The starting design is a 71-residue minibinder that rests its second and third helices and its C-terminal residue against the target, a lipid/polyisoprenoid-binding YceI-like domain-containing protein from Desulfovibrio. All structures and binding outcomes here come from computation, and none has been measured.

Target sequence: MTTWKNDPAHSRLGFVVRHLTITEITGRFAEFTVTAEIGKDDFSDAKFRMAAQTASIDTDVASRDEHLRSGDFFEAAVHPVITFESSKVRLEAAGEGKISGTLTIRGVAKEVTFNFRSSEVVTNPMTKKPTRSFKVWGDIKRKDFGVGVNEPAAMVGEIVHVSADAECSPA

Starting design: SKREKHEAIIKKLLRDLREAEKSGGNRRKFINKAYEDYEKEVLEVLKEDPESIDDLKELNEKYKEELDKFF

The two are predicted to dock like this:
């Protein structure tokens, strides 16, 4: 059983949501961590955990980011952390499959399933440590988590495309 | 033209949002109505001419700085 931890400089937690019916807002959470406990190559014993600081949301527009932190959306002062804890990884091909677990946003916990991909393990030439990457992506309905329930769909779409990329090494 | 219709719709959205910012206790109601009216009108134009979506994309970019002030 090996514990893996992400390198923040080579990791991203992002999202895309529709705005003005046809355009897109791209954002990220600037502060998050990923850990994974893995013993088997098929991930059958794996436990992935993600925690993101809700206040670190960044869409490149300061007034929008403040609105997203407010009670209209995330209410970051009351709900400071978004979390995901995996329950199951099911490979469908070499290094590709699905990851299921509990996603908690705004204090609302829901079982979700995302697409999952893992890289081969390579030796980082600078650190000499085993290094691997994980990608997780899929869609969520923001209103299922109470996010922006009173906001019109033309301002912010109801489906949010999320993705996480984490470059990890043994802790 | 359909591009002219799309531009008029975006300009109306911006006027409605600016007026909503001046509304005391009804600000949220007027903001929501402005975006709902925008969506309805845009979808009507796109139903008549689906290819005008390219004009709408270009116009959203043209007005991006002003639109970003509201969301």

On binder helix 2, Arg28 forms salt bridges with target Asp72 and Glu151, and Asn32, Tyr35 and Glu39 lie along the target loop running from Asn150 to Met155. Binder Tyr35, Tyr38 and Leu67 gather around target Leu20. On helix 3, Ile53, Leu56 and Lys57 cover target Ile22, Asn60 meets target Thr23, and Asp68 pairs with target Arg64. The binder's terminal Phe71 sits in a largely hydrophobic pocket.

Each variant carries one mutation in the binder and is compared with the incumbent, the best design so far.

Swapped into the starting design, p.Ile31Leu is predicted to impair binding. Ile31, on helix 2, has no lasting contact with the target, yet with leucine there the complex cannot be modelled confidently. Moving the side chain's branch point may disturb the binder's own packing, but the contacts offer no explanation. Isoleucine stays.

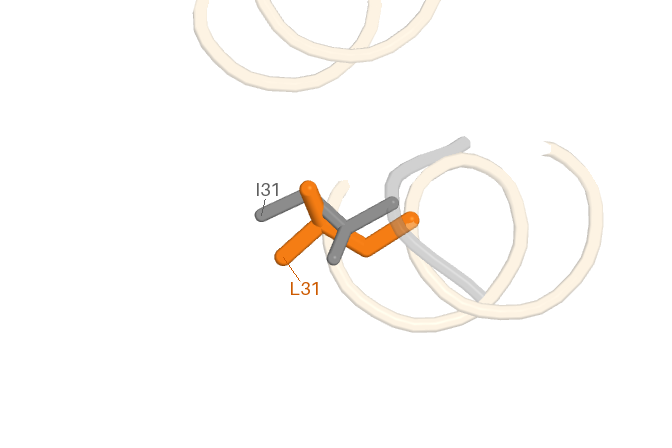
The p.Ile31Leu site, with no target residue near enough to draw; close-ups show the old side chain in gray, the new one in orange and target residues in blue. Here and below, any dashes link polar atoms that lie close in one sampled model; the text follows the consensus of the predictions, so the two can differ.

The mutation p.Lys12Arg is expected to leave the complex about as strong as before. Neither side chain engages the target from this spot on helix 1, and the positive charge is preserved, which fits a neutral result. The incumbent stands.

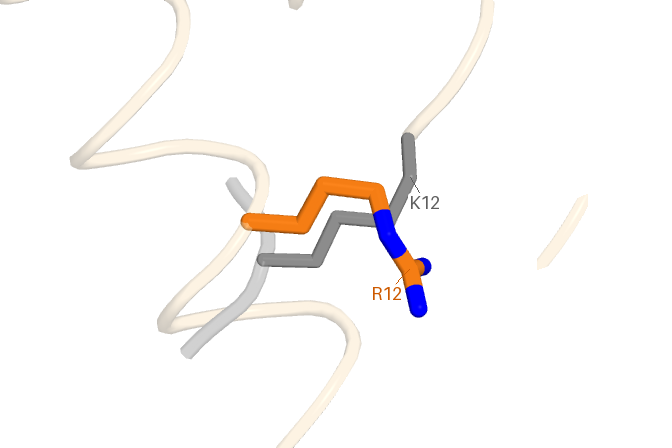
The p.Lys12Arg site, with no target residue close enough to show.

For p.Glu39Leu, the predicted binding verdict is strongly unfavorable. Glu39, on helix 2, rests against target Ala154, while the leucine variant has no reliable bound arrangement. A hydrophobic residue might seem a natural partner for alanine, but glutamate's reach or its charged tip apparently matters more. The mutation is dropped.

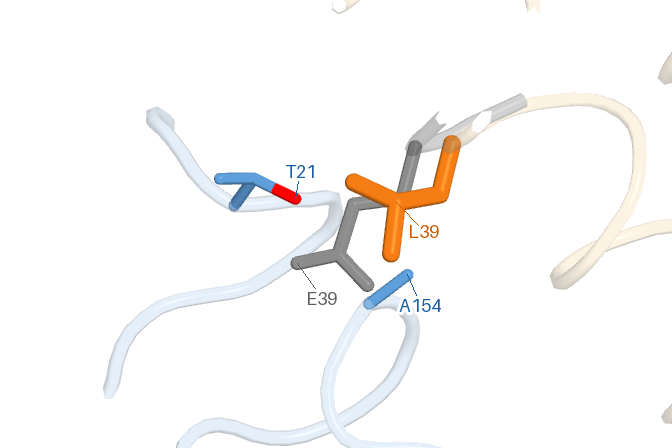
The p.Glu39Leu site with target Thr21 and Ala154.

If p.Asn60Leu is introduced, binding is predicted to improve. Asn60, on helix 3, touches only target Thr23. Leucine keeps that contact and also reaches target Leu20 and Ile22, and elsewhere binder Phe71 picks up target His67. A nonpolar side chain of similar size probably suits this greasy patch better than an amide, which is costly to take out of water. This variant becomes the incumbent.

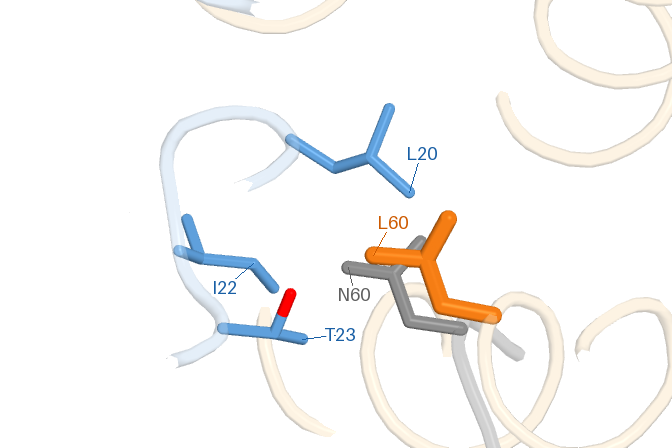
The p.Asn60Leu site with target Leu20, Ile22 and Thr23.

Placed in the new incumbent, p.Tyr38Leu sharply impairs predicted binding. Tyr38, on helix 2, both leans on target Leu20 and hydrogen-bonds to its backbone. Leucine retains the packing but cannot make that bond. Binder Leu56 also loses target Ile22, and Phe71 loses its backbone hydrogen bond to target His19 and its contact with His67. The tyrosine seems to hold the wider interface in register, and it is kept.

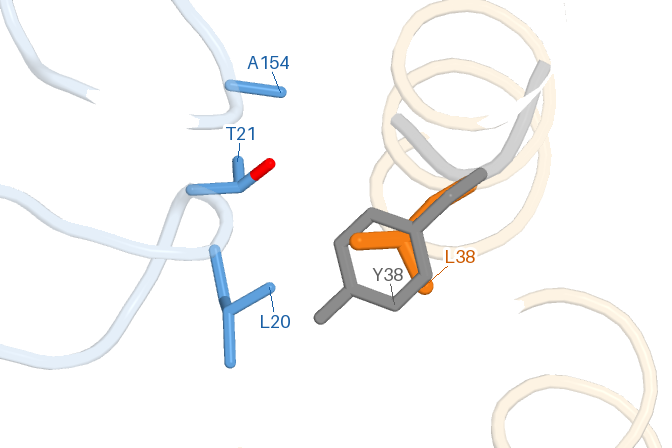
The p.Tyr38Leu site with target Leu20, Thr21 and Ala154.

The mutation p.Phe71Leu is expected to weaken the complex. Phe71 nestles among target His19, Ile25, Arg64, His67, Leu68, Phe73, Met155 and Val156. Leucine packs against only His19, Arg64 and Met155, and a backbone hydrogen bond to His67 replaces the one to His19. Binder Leu43 also loses touch with target Thr21. The smaller side chain likely leaves the pocket underfilled, so phenylalanine remains.

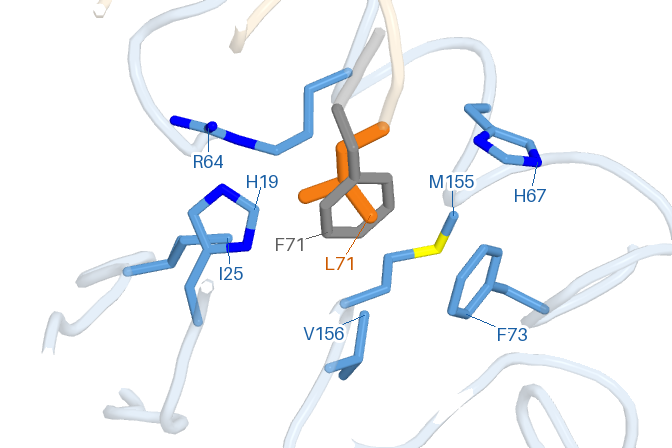
The p.Phe71Leu site with target His19, Ile25, Arg64, His67, Phe73, Met155 and Val156.

For p.Lys12Arg, now tested alongside Leu60, the predicted verdict is neutral. As before, neither lysine nor arginine makes a steady contact with the target, and the incumbent is unchanged.

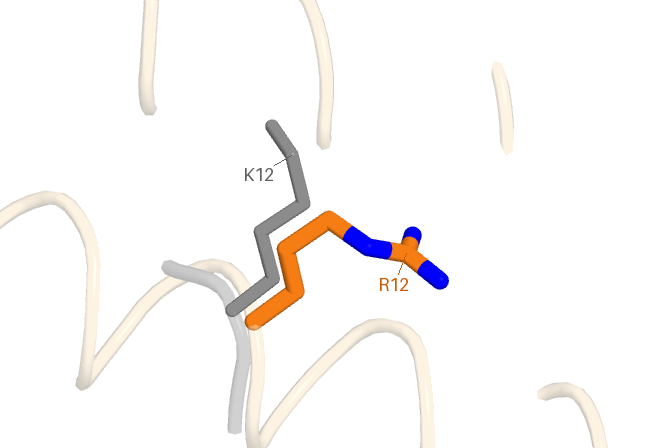
The p.Lys12Arg site, again with no target residue within drawing range.

If p.Leu13Tyr is introduced, binding is predicted to suffer greatly. Leu13, on helix 1, only grazes target Leu20, and the tyrosine variant yields no trustworthy model of the complex. So light a contact hardly explains the loss. A bulky ring may instead crowd the binder's helices or its neighbors around target Leu20. Leucine is retained.

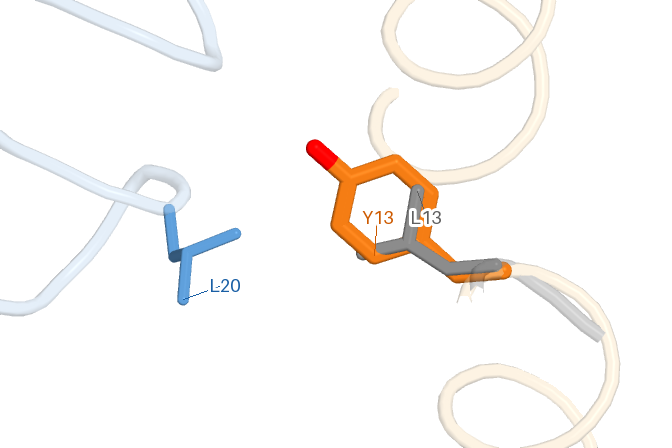
The p.Leu13Tyr variant laid onto the earlier design's pose, with target Leu20.

Swapped into the incumbent, p.Glu39Asn severely impairs predicted binding. Glu39 now lies against target Thr21 as well as Ala154, whereas with asparagine the binder finds no dependable placement. Polarity alone is evidently not enough. Asparagine and leucine are both shorter than glutamate and uncharged, so length, charge or both may be what this position needs. Glutamate stays.

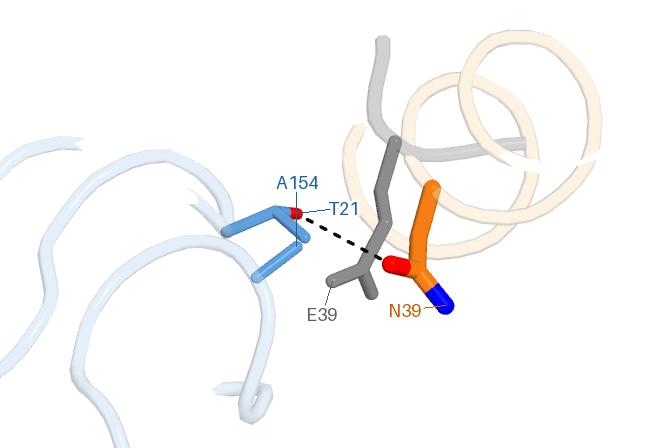
The p.Glu39Asn site with target Thr21 and Ala154.

The mutation p.Lys62Glu is expected to strengthen the complex greatly. Position 62 is on helix 3, and neither residue makes a steady contact with the target, so direct interactions do not account for the gain. Reversing the charge could steady this lysine-rich binder or alter its longer-range attraction to the target, but both ideas are conjecture. The variant takes over as incumbent, carrying Leu60 and Glu62.

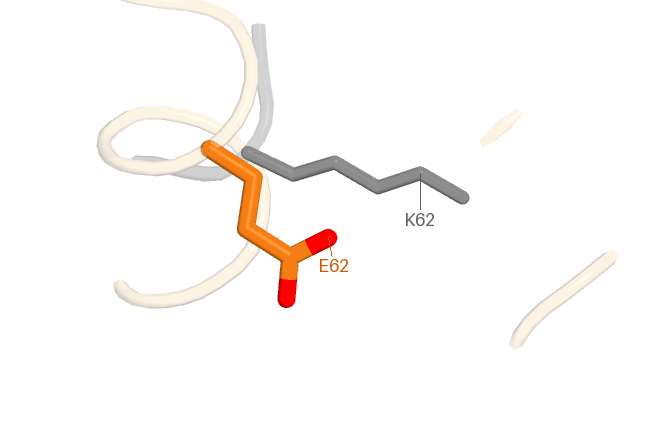
The p.Lys62Glu site, with no target residue near enough to be drawn.

For p.Leu60Phe, the predicted binding verdict is strongly unfavorable. Phenylalanine meets the same target Leu20, Ile22 and Thr23 as leucine, but other contacts give way. Binder Glu39 loses the hydrogen bond it makes to target Thr21 in the incumbent, and Asp68 loses both its packing on target Val61 and a backbone hydrogen bond to Ser63. The ring may wedge the partners apart, suggesting that this site favors a nonpolar residue of moderate size. Leu60 is kept.

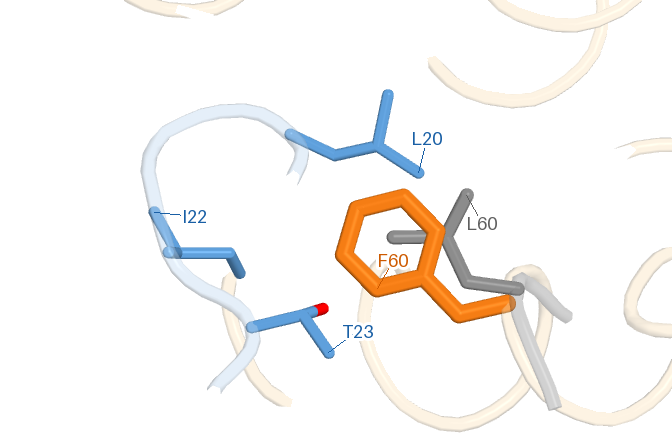
The p.Leu60Phe site with target Leu20, Ile22 and Thr23.

If p.Asn32His is introduced, little change in binding is predicted. Like asparagine, histidine on helix 2 hydrogen-bonds to the backbone of target Asn150 and rests on Pro152. It adds a contact with target Glu151, while binder Arg28 stops packing against target Asn150. With the hydrogen bond preserved, these small changes plausibly cancel. The incumbent keeps Asn32.

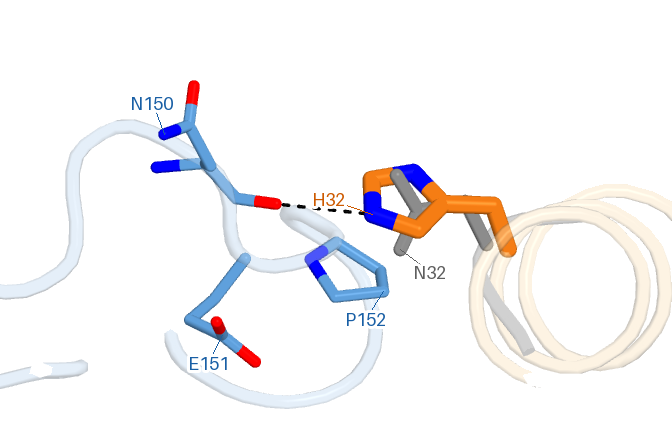
The p.Asn32His site with target Asn150, Glu151 and Pro152.

Placed in the incumbent, p.Tyr38Gln is predicted to impair binding severely. Where tyrosine packs on target Leu20 and bonds to its backbone, glutamine gives no confidently docked structure. It can form hydrogen bonds, but it is shorter, more flexible and without a ring. Together with the leucine result, this suggests that the site needs both tyrosine's broad surface and its well-placed hydroxyl. Tyr38 remains.

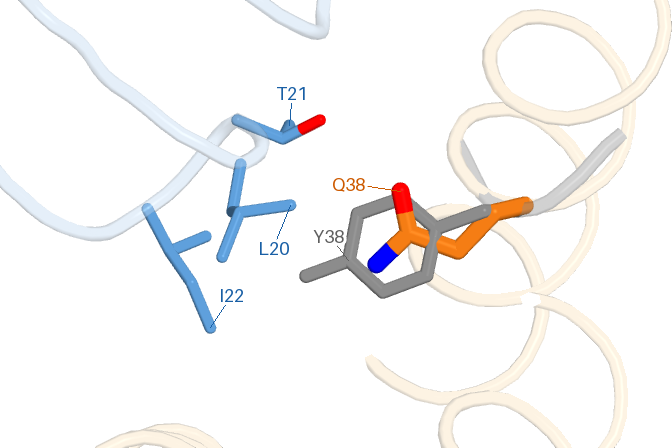
The p.Tyr38Gln variant laid onto the earlier design's pose, with target Leu20, Thr21 and Ile22.

The mutation p.Leu46Phe is expected to weaken the complex. Leu46, on helix 2, just brushes target Ile22, and phenylalanine makes no steady target contact. Binder Val42 gains a contact with target Thr21, but Glu39 loses its hydrogen bond and packing there, and Tyr35 comes away from target Leu20. The larger ring may shift how helix 2 sits. The mutation is set aside.

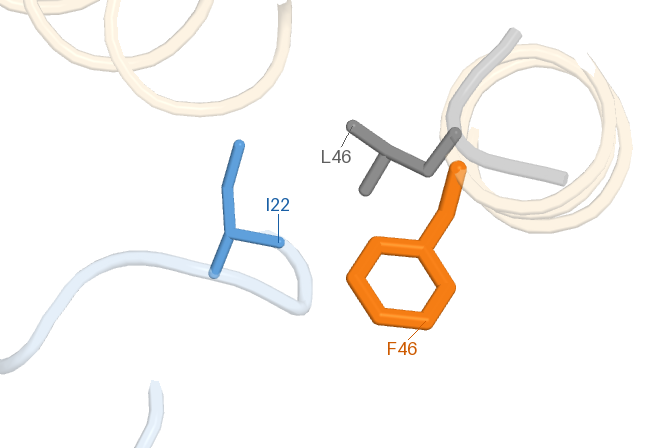
The p.Leu46Phe site with target Ile22.

For p.Lys64Val, the predicted binding verdict is strongly unfavorable. Binder Lys64, on helix 3, lies close to the target's Arg64, so removing its positive charge might be expected to relieve repulsion. Yet the valine variant cannot be placed on the target with confidence. The contacts do not explain this, although valine, branched close to the backbone, is a poorer helix former than lysine. Lysine stays.

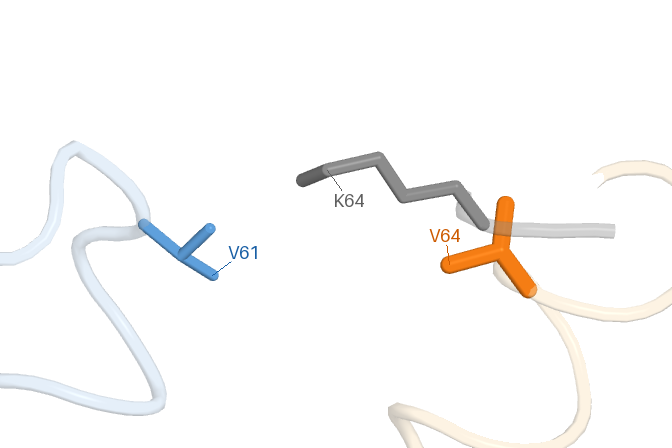
The p.Lys64Val site with target Val61.

The best design overall carries p.Asn60Leu and p.Lys62Glu. It is predicted to bind far better than the starting design, and its interface is modelled with confidence.

Final design: SKREKHEAIIKKLLRDLREAEKSGGNRRKFINKAYEDYEKEVLEVLKEDPESIDDLKELLEEYKEELDKFF

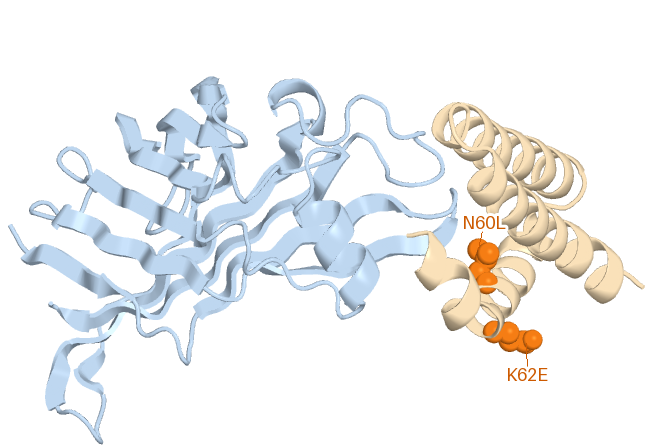
The whole final complex, with the target in pale blue, the binder in pale orange and the side chains that differ from the start as orange spheres.

The predictions favor a binder that closely covers target Leu20 through Thr23. They prefer tyrosine at binder position 38, for packing and a backbone hydrogen bond, and glutamate at 39, reaching target Thr21 and Ala154. Position 60 does best with a medium-sized hydrophobic residue such as leucine, and position 71 with a phenylalanine ring that fills the pocket around target Ile25, Phe73 and Val156. Position 32 accepts either asparagine or histidine as a hydrogen-bond partner for the target backbone. The salt bridges from binder Arg28 and Asp68 and the packing by Tyr35, Ile53, Leu56 and Lys57 also feature in the final model, though no variant tests them.

Away from direct contact, the predictions favor glutamate over lysine at binder position 62 and are indifferent between lysine and arginine at 12. They argue against aromatic bulk at 13, 46 and 60, and against smaller or shorter replacements at 38, 39 and 71. They also disfavor leucine at 31 and valine at 64, even though the first looks conservative and the second removes an apparent charge clash.